Design review of a minibinder against an Enterococcus DUF465 protein

A lone tryptophan, the only one in the target, lies in a helical site otherwise rich in charged side chains, leucines and alanines. The target was a DUF465 domain-containing protein from Enterococcus, possibly one domain of it, and the binder had 92 residues. All structures and outcomes came from computational prediction, without experimental confirmation.

Target sequence: MNKEIEQRIAELREKYKELPPEKKAEWEHHIKKRNFLNYKKIELIKSELLRLEARRAQLELCDREKELGLIEKKITCKKEKLLRYLGKQLNQ

Starting binder: SRSRSRRIARLASRAASLIRLIERVNRSSSSSSSSSVSPSEAEELEKAANEVLSEARSALSSVSSSPESKRLRRLVVLLHRAALRLELDRII

A model of the two together, with the target as the first chain:
């Protein structure tokens, strides 16, 4: 599941790789304005993922297995949510 | 143990250097419409960070607490977060 989600995110990145730099700024502005509330939700999910992944890294170093299981569940859920919101943002 | 301490110190130095590089990229991409960092450079930084993270987790798994290992543990968390942000910001 996480591999499938990460592959879909990589495919989205490939779509934007070929844009000239000046066009990337225009494209990002257009995408952001197309559905601003959904864009803000995407940014919140990214921020939460950064916090959760940092916590997971700490727990991995401390060998806290029960806490690891809980944080990994939260991360998977947020990654699935991120993919849904990205799909919504890009298809409209 | 001397050999392990040198390995941990070297990994910490590489991690700190990568964090500085990646954080500069992350700052410029968040505010600037034109990016001086190409997508291939961002991918190389991400790959380098993941290699250091893998080696650091391996090196830390067999080591008791020391000042060097405590520093590397902190840097692993920071490097993981920096690399993840680099990945997330390359999608919208």
């Amino acid at each position: 599941m996480n591999k499938e989600i990460e592959q879909r995110i990589a495919e989205l990145r490939e779509k934007y790789k070929e844009l000239p730099p000046e066009k990337k700024a225009e494209w990002e502005h257009h995408i952001k304005k197309r559905n601003f509330l959904n864009y803000k939700k995407i940014e919140l999910i990214k921020s939460e993922l950064l916090r959760l992944e940092a916590r997971r890294a700490q727990l991995e170093l401390c060998d806290r297995e029960k806490e690891l299981g809980l944080i990994e569940k939260k991360i998977t859920c947020k990654k699935e949510k991120l993919l849904r919101y990205l799909g919504k943002q890009l298809n409209q | 143990s001397r050999s392990r301490s040198r390995r941990i110190a070297r990994l910490a130095s590489r991690a700190a250097s990568l964090i500085r590089l990646i954080e500069r990229v992350n700052r410029s991409s968040s505010s600037s419409s034109s990016s001086s960092v190409s997508p291939s450079e961002a991918e190389e930084l991400e790959k380098a960070a993941n290699e250091v993270l893998s080696e650091a987790r391996s090196a830390l798994s067999s080591v008791s607490s020391s000042p060097e290992s405590k520093r590397l543990r902190r840097l692993v968390v920071l490097l993981h977060r920096a690399a993840l942000r680099l990945e997330l910001d390359r999608i919208i």

Every change was made in the binder, and each mutant was compared with its parent, the best design up to then.

1. Against the target, p.Arg90Gln made for a better predicted binder and became the parent. In binder helix 3, Arg90 had rested against target Arg13, pairing positive charges. Neutral glutamine kept the packing and presumably relieved the repulsion. Binder Leu88 also gained contact with target Leu49.

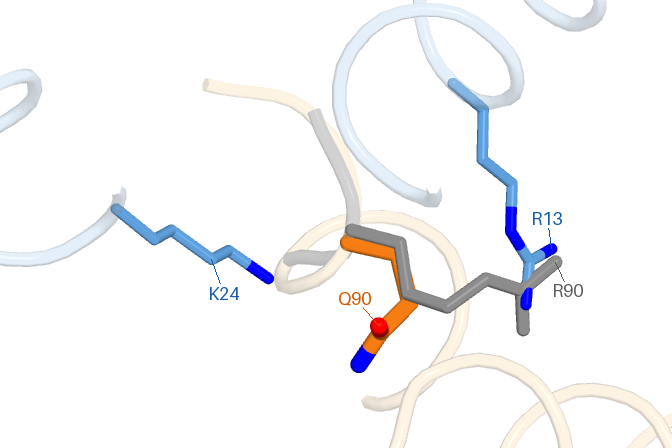
Close-up of p.Arg90Gln with target Arg13 and Lys24, showing the old side chain in gray, the new one in orange and target residues in blue. Here and below, any dashes link polar atoms that lie close in one sampled model; the text goes by what most predictions agree on, which may be fewer bonds.

2. With p.Arg73Phe, modelled binding suffered. This helix 3 arginine had packed against target Leu61. The ring reached Gln58 and Cys62 as well, but binder Val77 lost target Ala57, suggesting that the rigid bulk disturbed neighbouring packing.

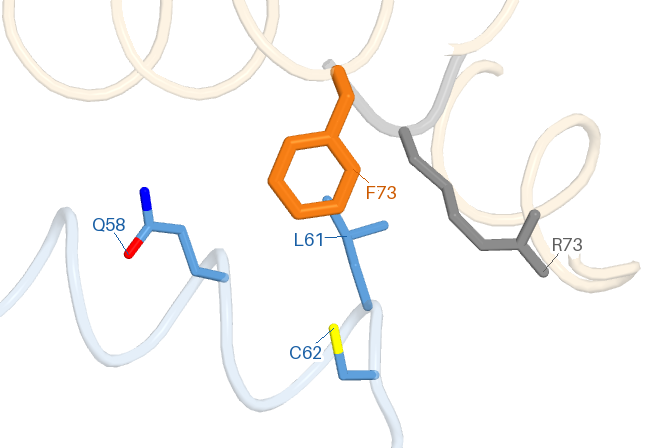
The p.Arg73Phe change with target Gln58, Leu61 and Cys62.

3. Predicted binding strength for p.Val77Phe was far lower than for the parent. Val77, in helix 3, had sat against target Ala57 and Gln58. The mutant could not be placed reliably on the target, probably because the ring was too large for that space.

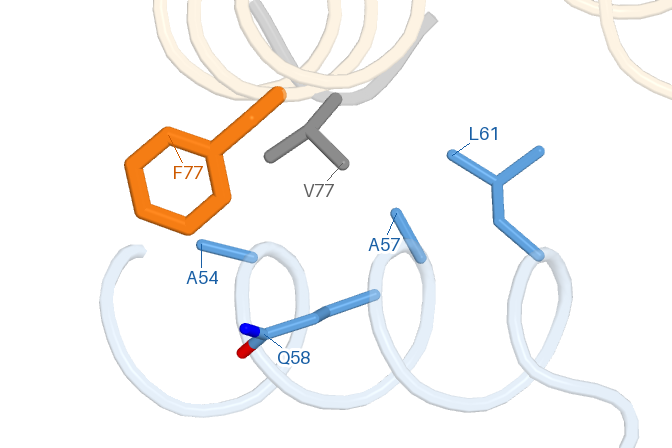
The p.Val77Phe change with target Ala54, Ala57, Gln58 and Leu61.

4. Under p.Val77Ala, the computed interface became weaker. Alanine made no lasting contact where valine had met target Ala57 and Gln58. Binder Ile91 also lost its backbone hydrogen bond to target Lys46, and Ile92 left target Trp27. Position 77 apparently needed enough side chain to reach the surface without crowding it.

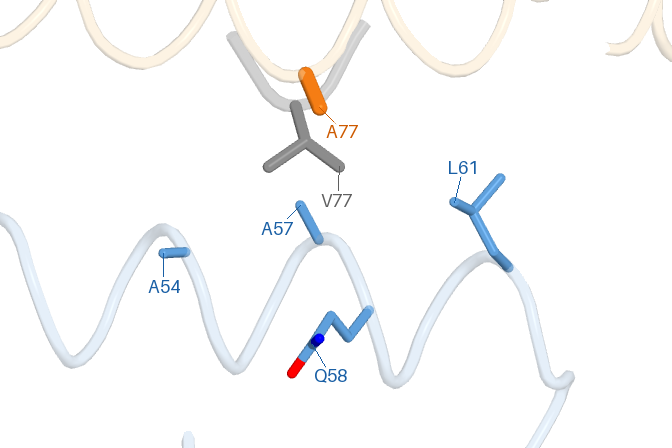
The p.Val77Ala change with target Ala54, Ala57, Gln58 and Leu61.

5. The mutant combining p.Arg57Lys, p.His80Asp and p.Leu88Glu underperformed the parent by far in predicted binding. Arg57 in helix 2 had formed a salt bridge with target Glu60. In helix 3, His80 had hydrogen-bonded to target Glu53, and Leu88 had packed against target Lys46, Leu49 and Leu50. No dependable pose emerged. Acids facing a glutamate and a leucine patch were plausible causes, but the changes could not be separated.

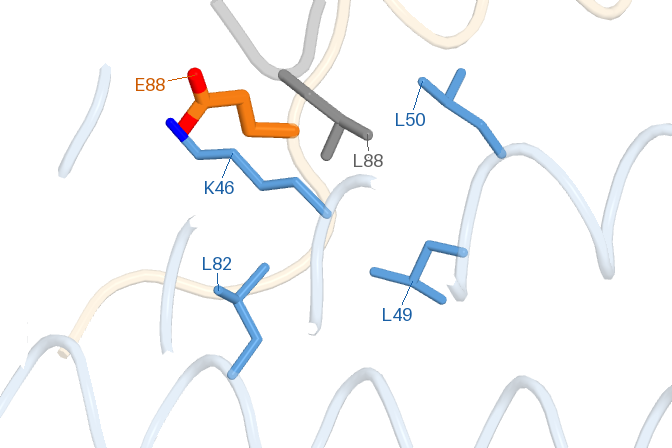
The p.Leu88Glu change, overlaid on the earlier design's pose, with target Lys46, Leu49, Leu50 and Leu82.

6. Against the target, p.Arg85Val made for a worse predicted binder. Both side chains at this helix 3 position touched target Leu50, but with valine, binder Leu88 lost target Leu49. The long arginine may have supported the nearby packing better.

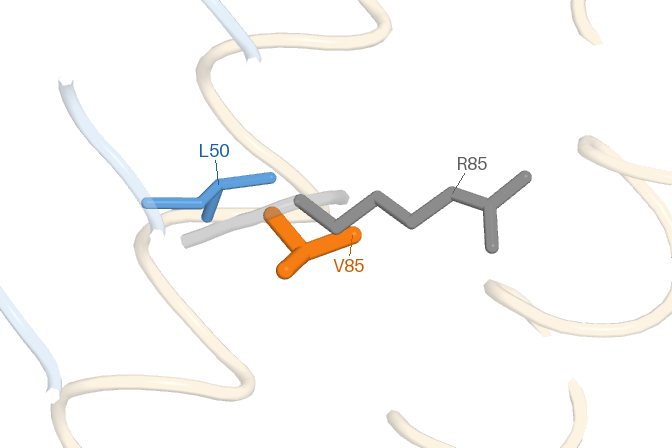
The p.Arg85Val change with target Leu50.

7. With p.Glu43Ala, p.Leu88Tyr and p.Ile92Val together, modelled binding suffered severely. Glu43 in helix 2 had paired with target Lys17, though close to the like-charged Glu14. Leu88 had covered the leucine patch, and the terminal Ile92 had touched target Trp27, Leu86 and Gln89. The mutant's placement was too uncertain to blame the missing salt bridge, the larger ring or the shorter terminal side chain.

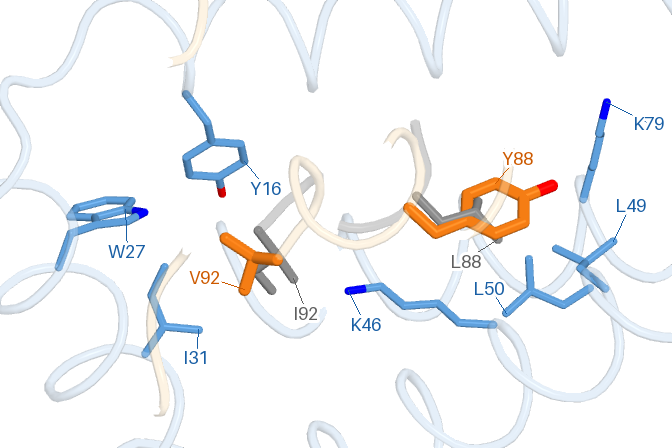
The p.Leu88Tyr and p.Ile92Val changes with target residues including Trp27, Lys46, Leu49 and Leu50.

8. Predicted binding strength for p.Arg81Val was higher than for the parent, and the change was kept. In helix 3, Arg81 had only grazed target Leu50. Valine packed against target Ala54, as binder Val77 now did too, although Leu88 lost target Leu49. A compact nonpolar group seemed to suit the small alanine surface.

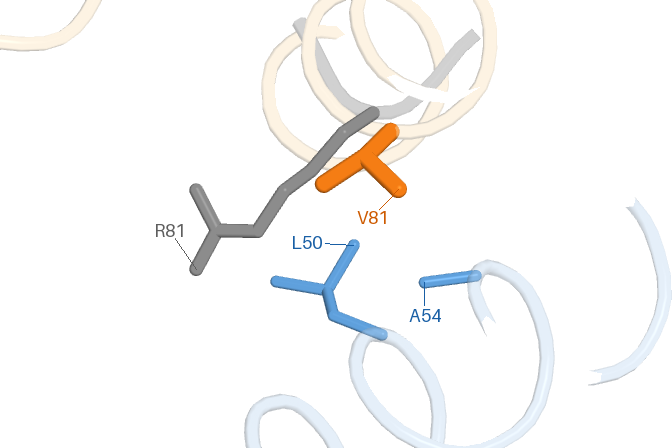
The p.Arg81Val change with target Leu50 and Ala54.

9. Under p.Leu84Ile, the computed interface became stronger, giving a new parent. Both isomers packed against target Leu50 and Glu53 from helix 3, but binder Leu88 regained target Leu49. Branching nearer the backbone may have let the helix seat better.

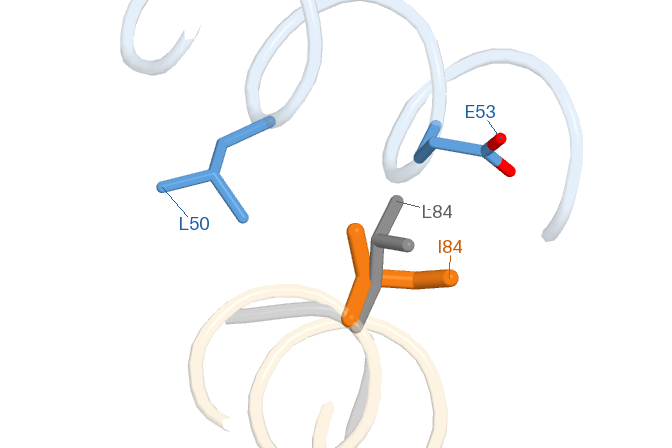
The p.Leu84Ile change with target Leu50 and Glu53.

10. The mutant carrying p.Val77Ile, p.Val81Met and p.Leu88Glu fell far short of the parent in predicted binding, with no trustworthy pose. It enlarged the helix 3 valines facing target Ala57, Gln58 and Ala54, and again put a charge at the leucine patch. Crowding, the charge or both could have been responsible.

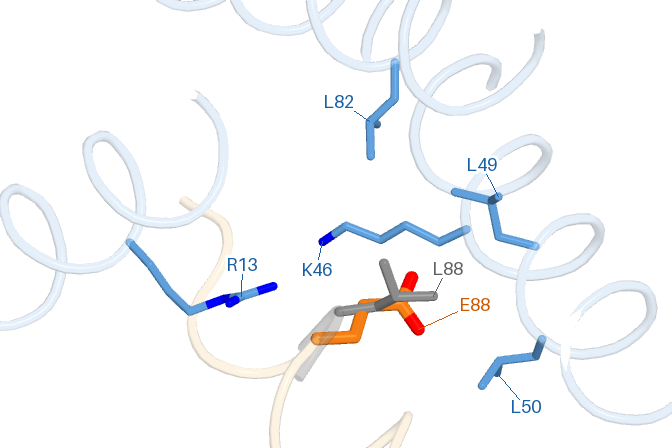
The p.Leu88Glu change with target Arg13, Lys46, Leu49, Leu50 and Leu82.

11. Against the target, p.Asp89Asn made for an essentially unchanged predicted binder and was not kept. Neither the acid nor the amide held a contact from this helix 3 position. Binder Ile92 picked up target Tyr39 without evident benefit.

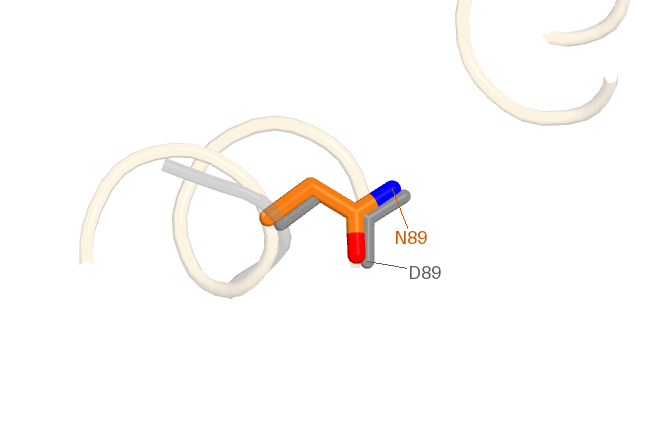
The p.Asp89Asn change, with no target residue close enough to be drawn.

12. With p.Arg73Lys, modelled binding was about the same, and the parent stayed. Lysine lay against target Leu61 as arginine had. A long, flexible, positively charged side chain seemed to serve here, whichever group ended it.

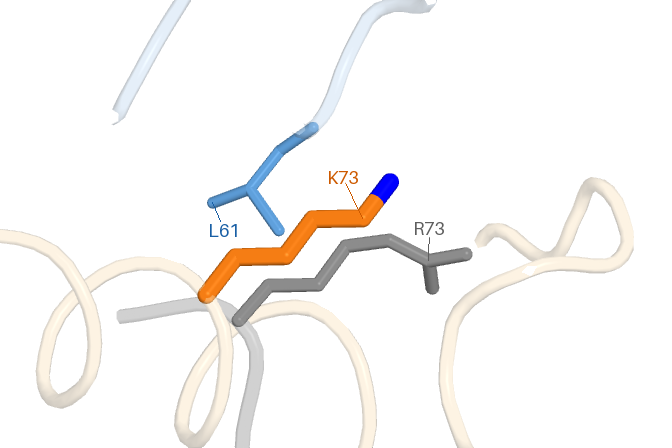
The p.Arg73Lys change with target Leu61.

13. Predicted binding strength for p.Ala42Ile was level with the parent, which was retained. From helix 2, both residues merely brushed target Arg13, so the added bulk apparently found little to cover. Binder Ile92 again picked up target Tyr39.

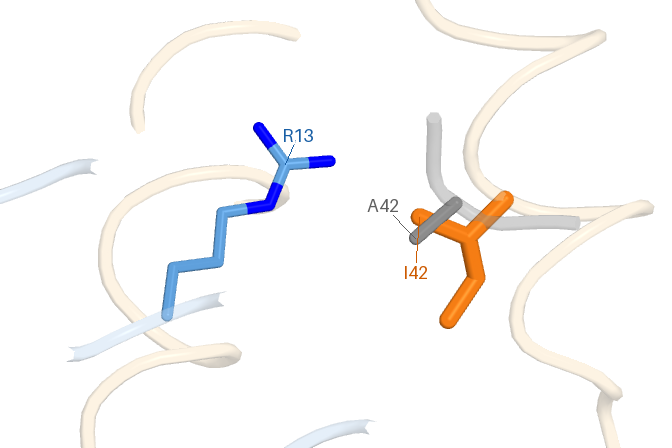
The p.Ala42Ile change with target Arg13.

14. Under p.Leu88Glu alone, the computed interface became much weaker. Leucine's packing against target Lys46, Leu49 and Leu50 and its backbone hydrogen bond to Lys46 gave way to a salt bridge with target Arg13. Binder Glu46 lost its own bridge to that arginine. The new ion pair apparently could not repay the lost nonpolar packing. This change could have been enough to explain mutants 5 and 10, leaving their other changes unresolved.

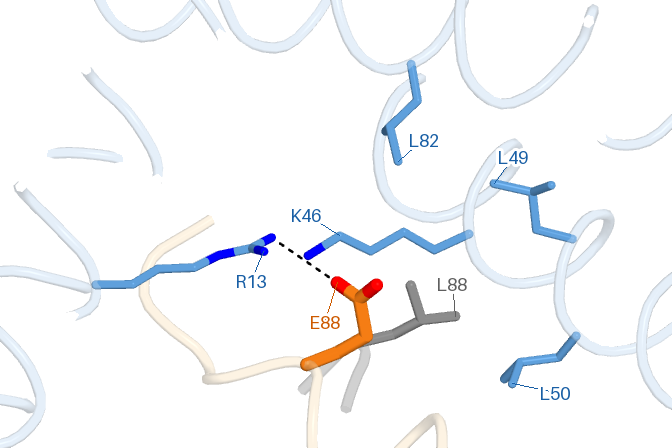
The p.Leu88Glu change with target Arg13, Lys46, Leu49, Leu50 and Leu82.

15. The mutant combining p.Ser29His, p.Leu53Met and p.Asp89Asn outperformed the parent in predicted binding and replaced it. Positions 29 in helix 1 and 53 in helix 2 had no stable target contact before or after. Asn89 now hydrogen-bonded to target Lys46, while binder Leu88 lost its backbone bond to that lysine. Binder Ile92 moved from target Trp27 to Lys46, and Ile91 left target Ile9. Since p.Asp89Asn alone had made no difference, the gain could be credited only to the combination.

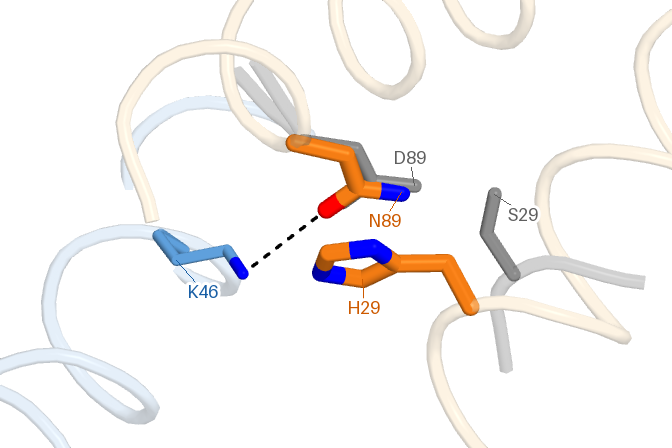
The p.Asp89Asn and p.Ser29His changes with target Lys46.

16. Against the target, p.Ile92Met made for a worse predicted binder. The terminal loop residue exchanged target Lys46 for Ile42 and Leu86. Those partners looked suitable for methionine, so the contacts did not readily explain the loss.

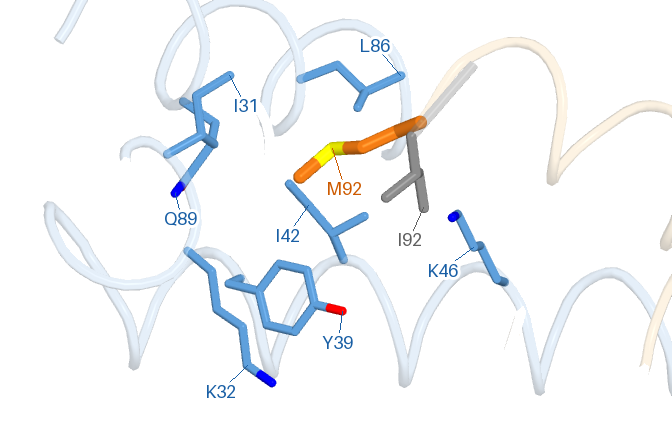
The p.Ile92Met change with target residues including Ile42, Lys46 and Leu86.

17. With p.Ile84Val, modelled binding was largely unaffected, and the parent stood. Valine kept the packing against target Leu50 and Glu53, while binder Ile92 gained target Ile31. Valine and isoleucine both branch next to the backbone, so shape may have mattered more than size here.

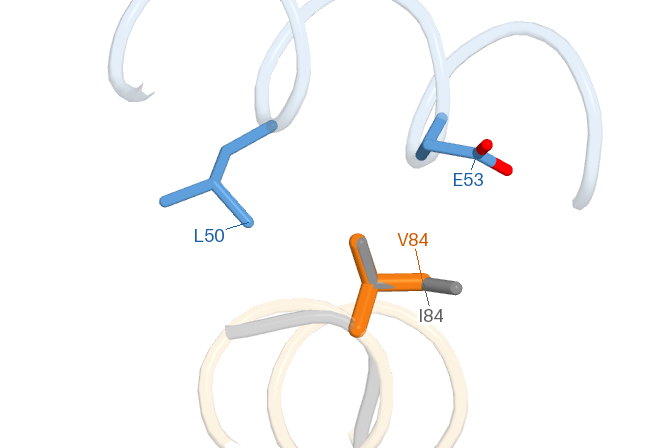
The p.Ile84Val change with target Leu50 and Glu53.

The best design was mutant 15, carrying p.Ser29His, p.Leu53Met, p.Arg81Val, p.Leu84Ile, p.Asp89Asn and p.Arg90Gln. It was predicted to bind far better than the start, with a confidently modelled interface.

Final binder: SRSRSRRIARLASRAASLIRLIERVNRSHSSSSSSSVSPSEAEELEKAANEVMSEARSALSSVSSSPESKRLRRLVVLLHVAAIRLELNQII

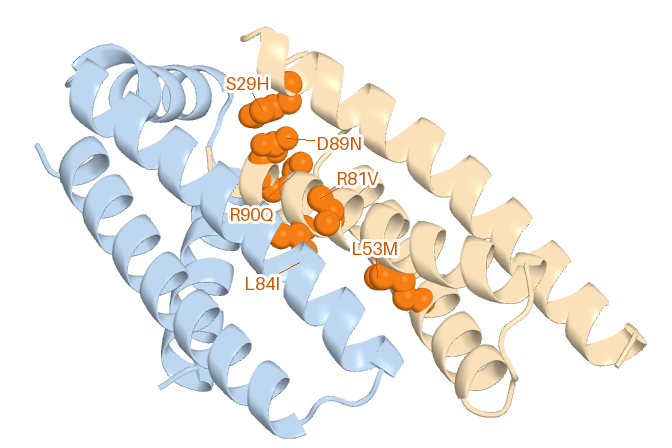
The whole final complex, with the target in pale blue, the binder in pale orange and side chains differing from the start as orange spheres.

The predictions favored an aliphatic face on binder helix 3, laid along the target from Lys46 to Leu61. Its core was valine at 77 and 81 against the target's alanines, isoleucine or valine at 84 against Leu50 and Glu53, and leucine at 88 against Lys46 and Leu49. Around that core, they favored arginine or lysine at 73, arginine at 85, neutral glutamine at 90 beside target Arg13, and isoleucine at 92.

Binder Glu43, Glu46, Arg57 and His80 kept polar links to target Lys17, Arg13, Glu60 and Glu53, respectively, though none was tested alone. Asn89 helped only, if at all, alongside His29 and Met53. The predictions disfavored phenylalanine at 73 or 77, alanine at 77, valine at 85, methionine at 92 and, most consistently, glutamate at 88.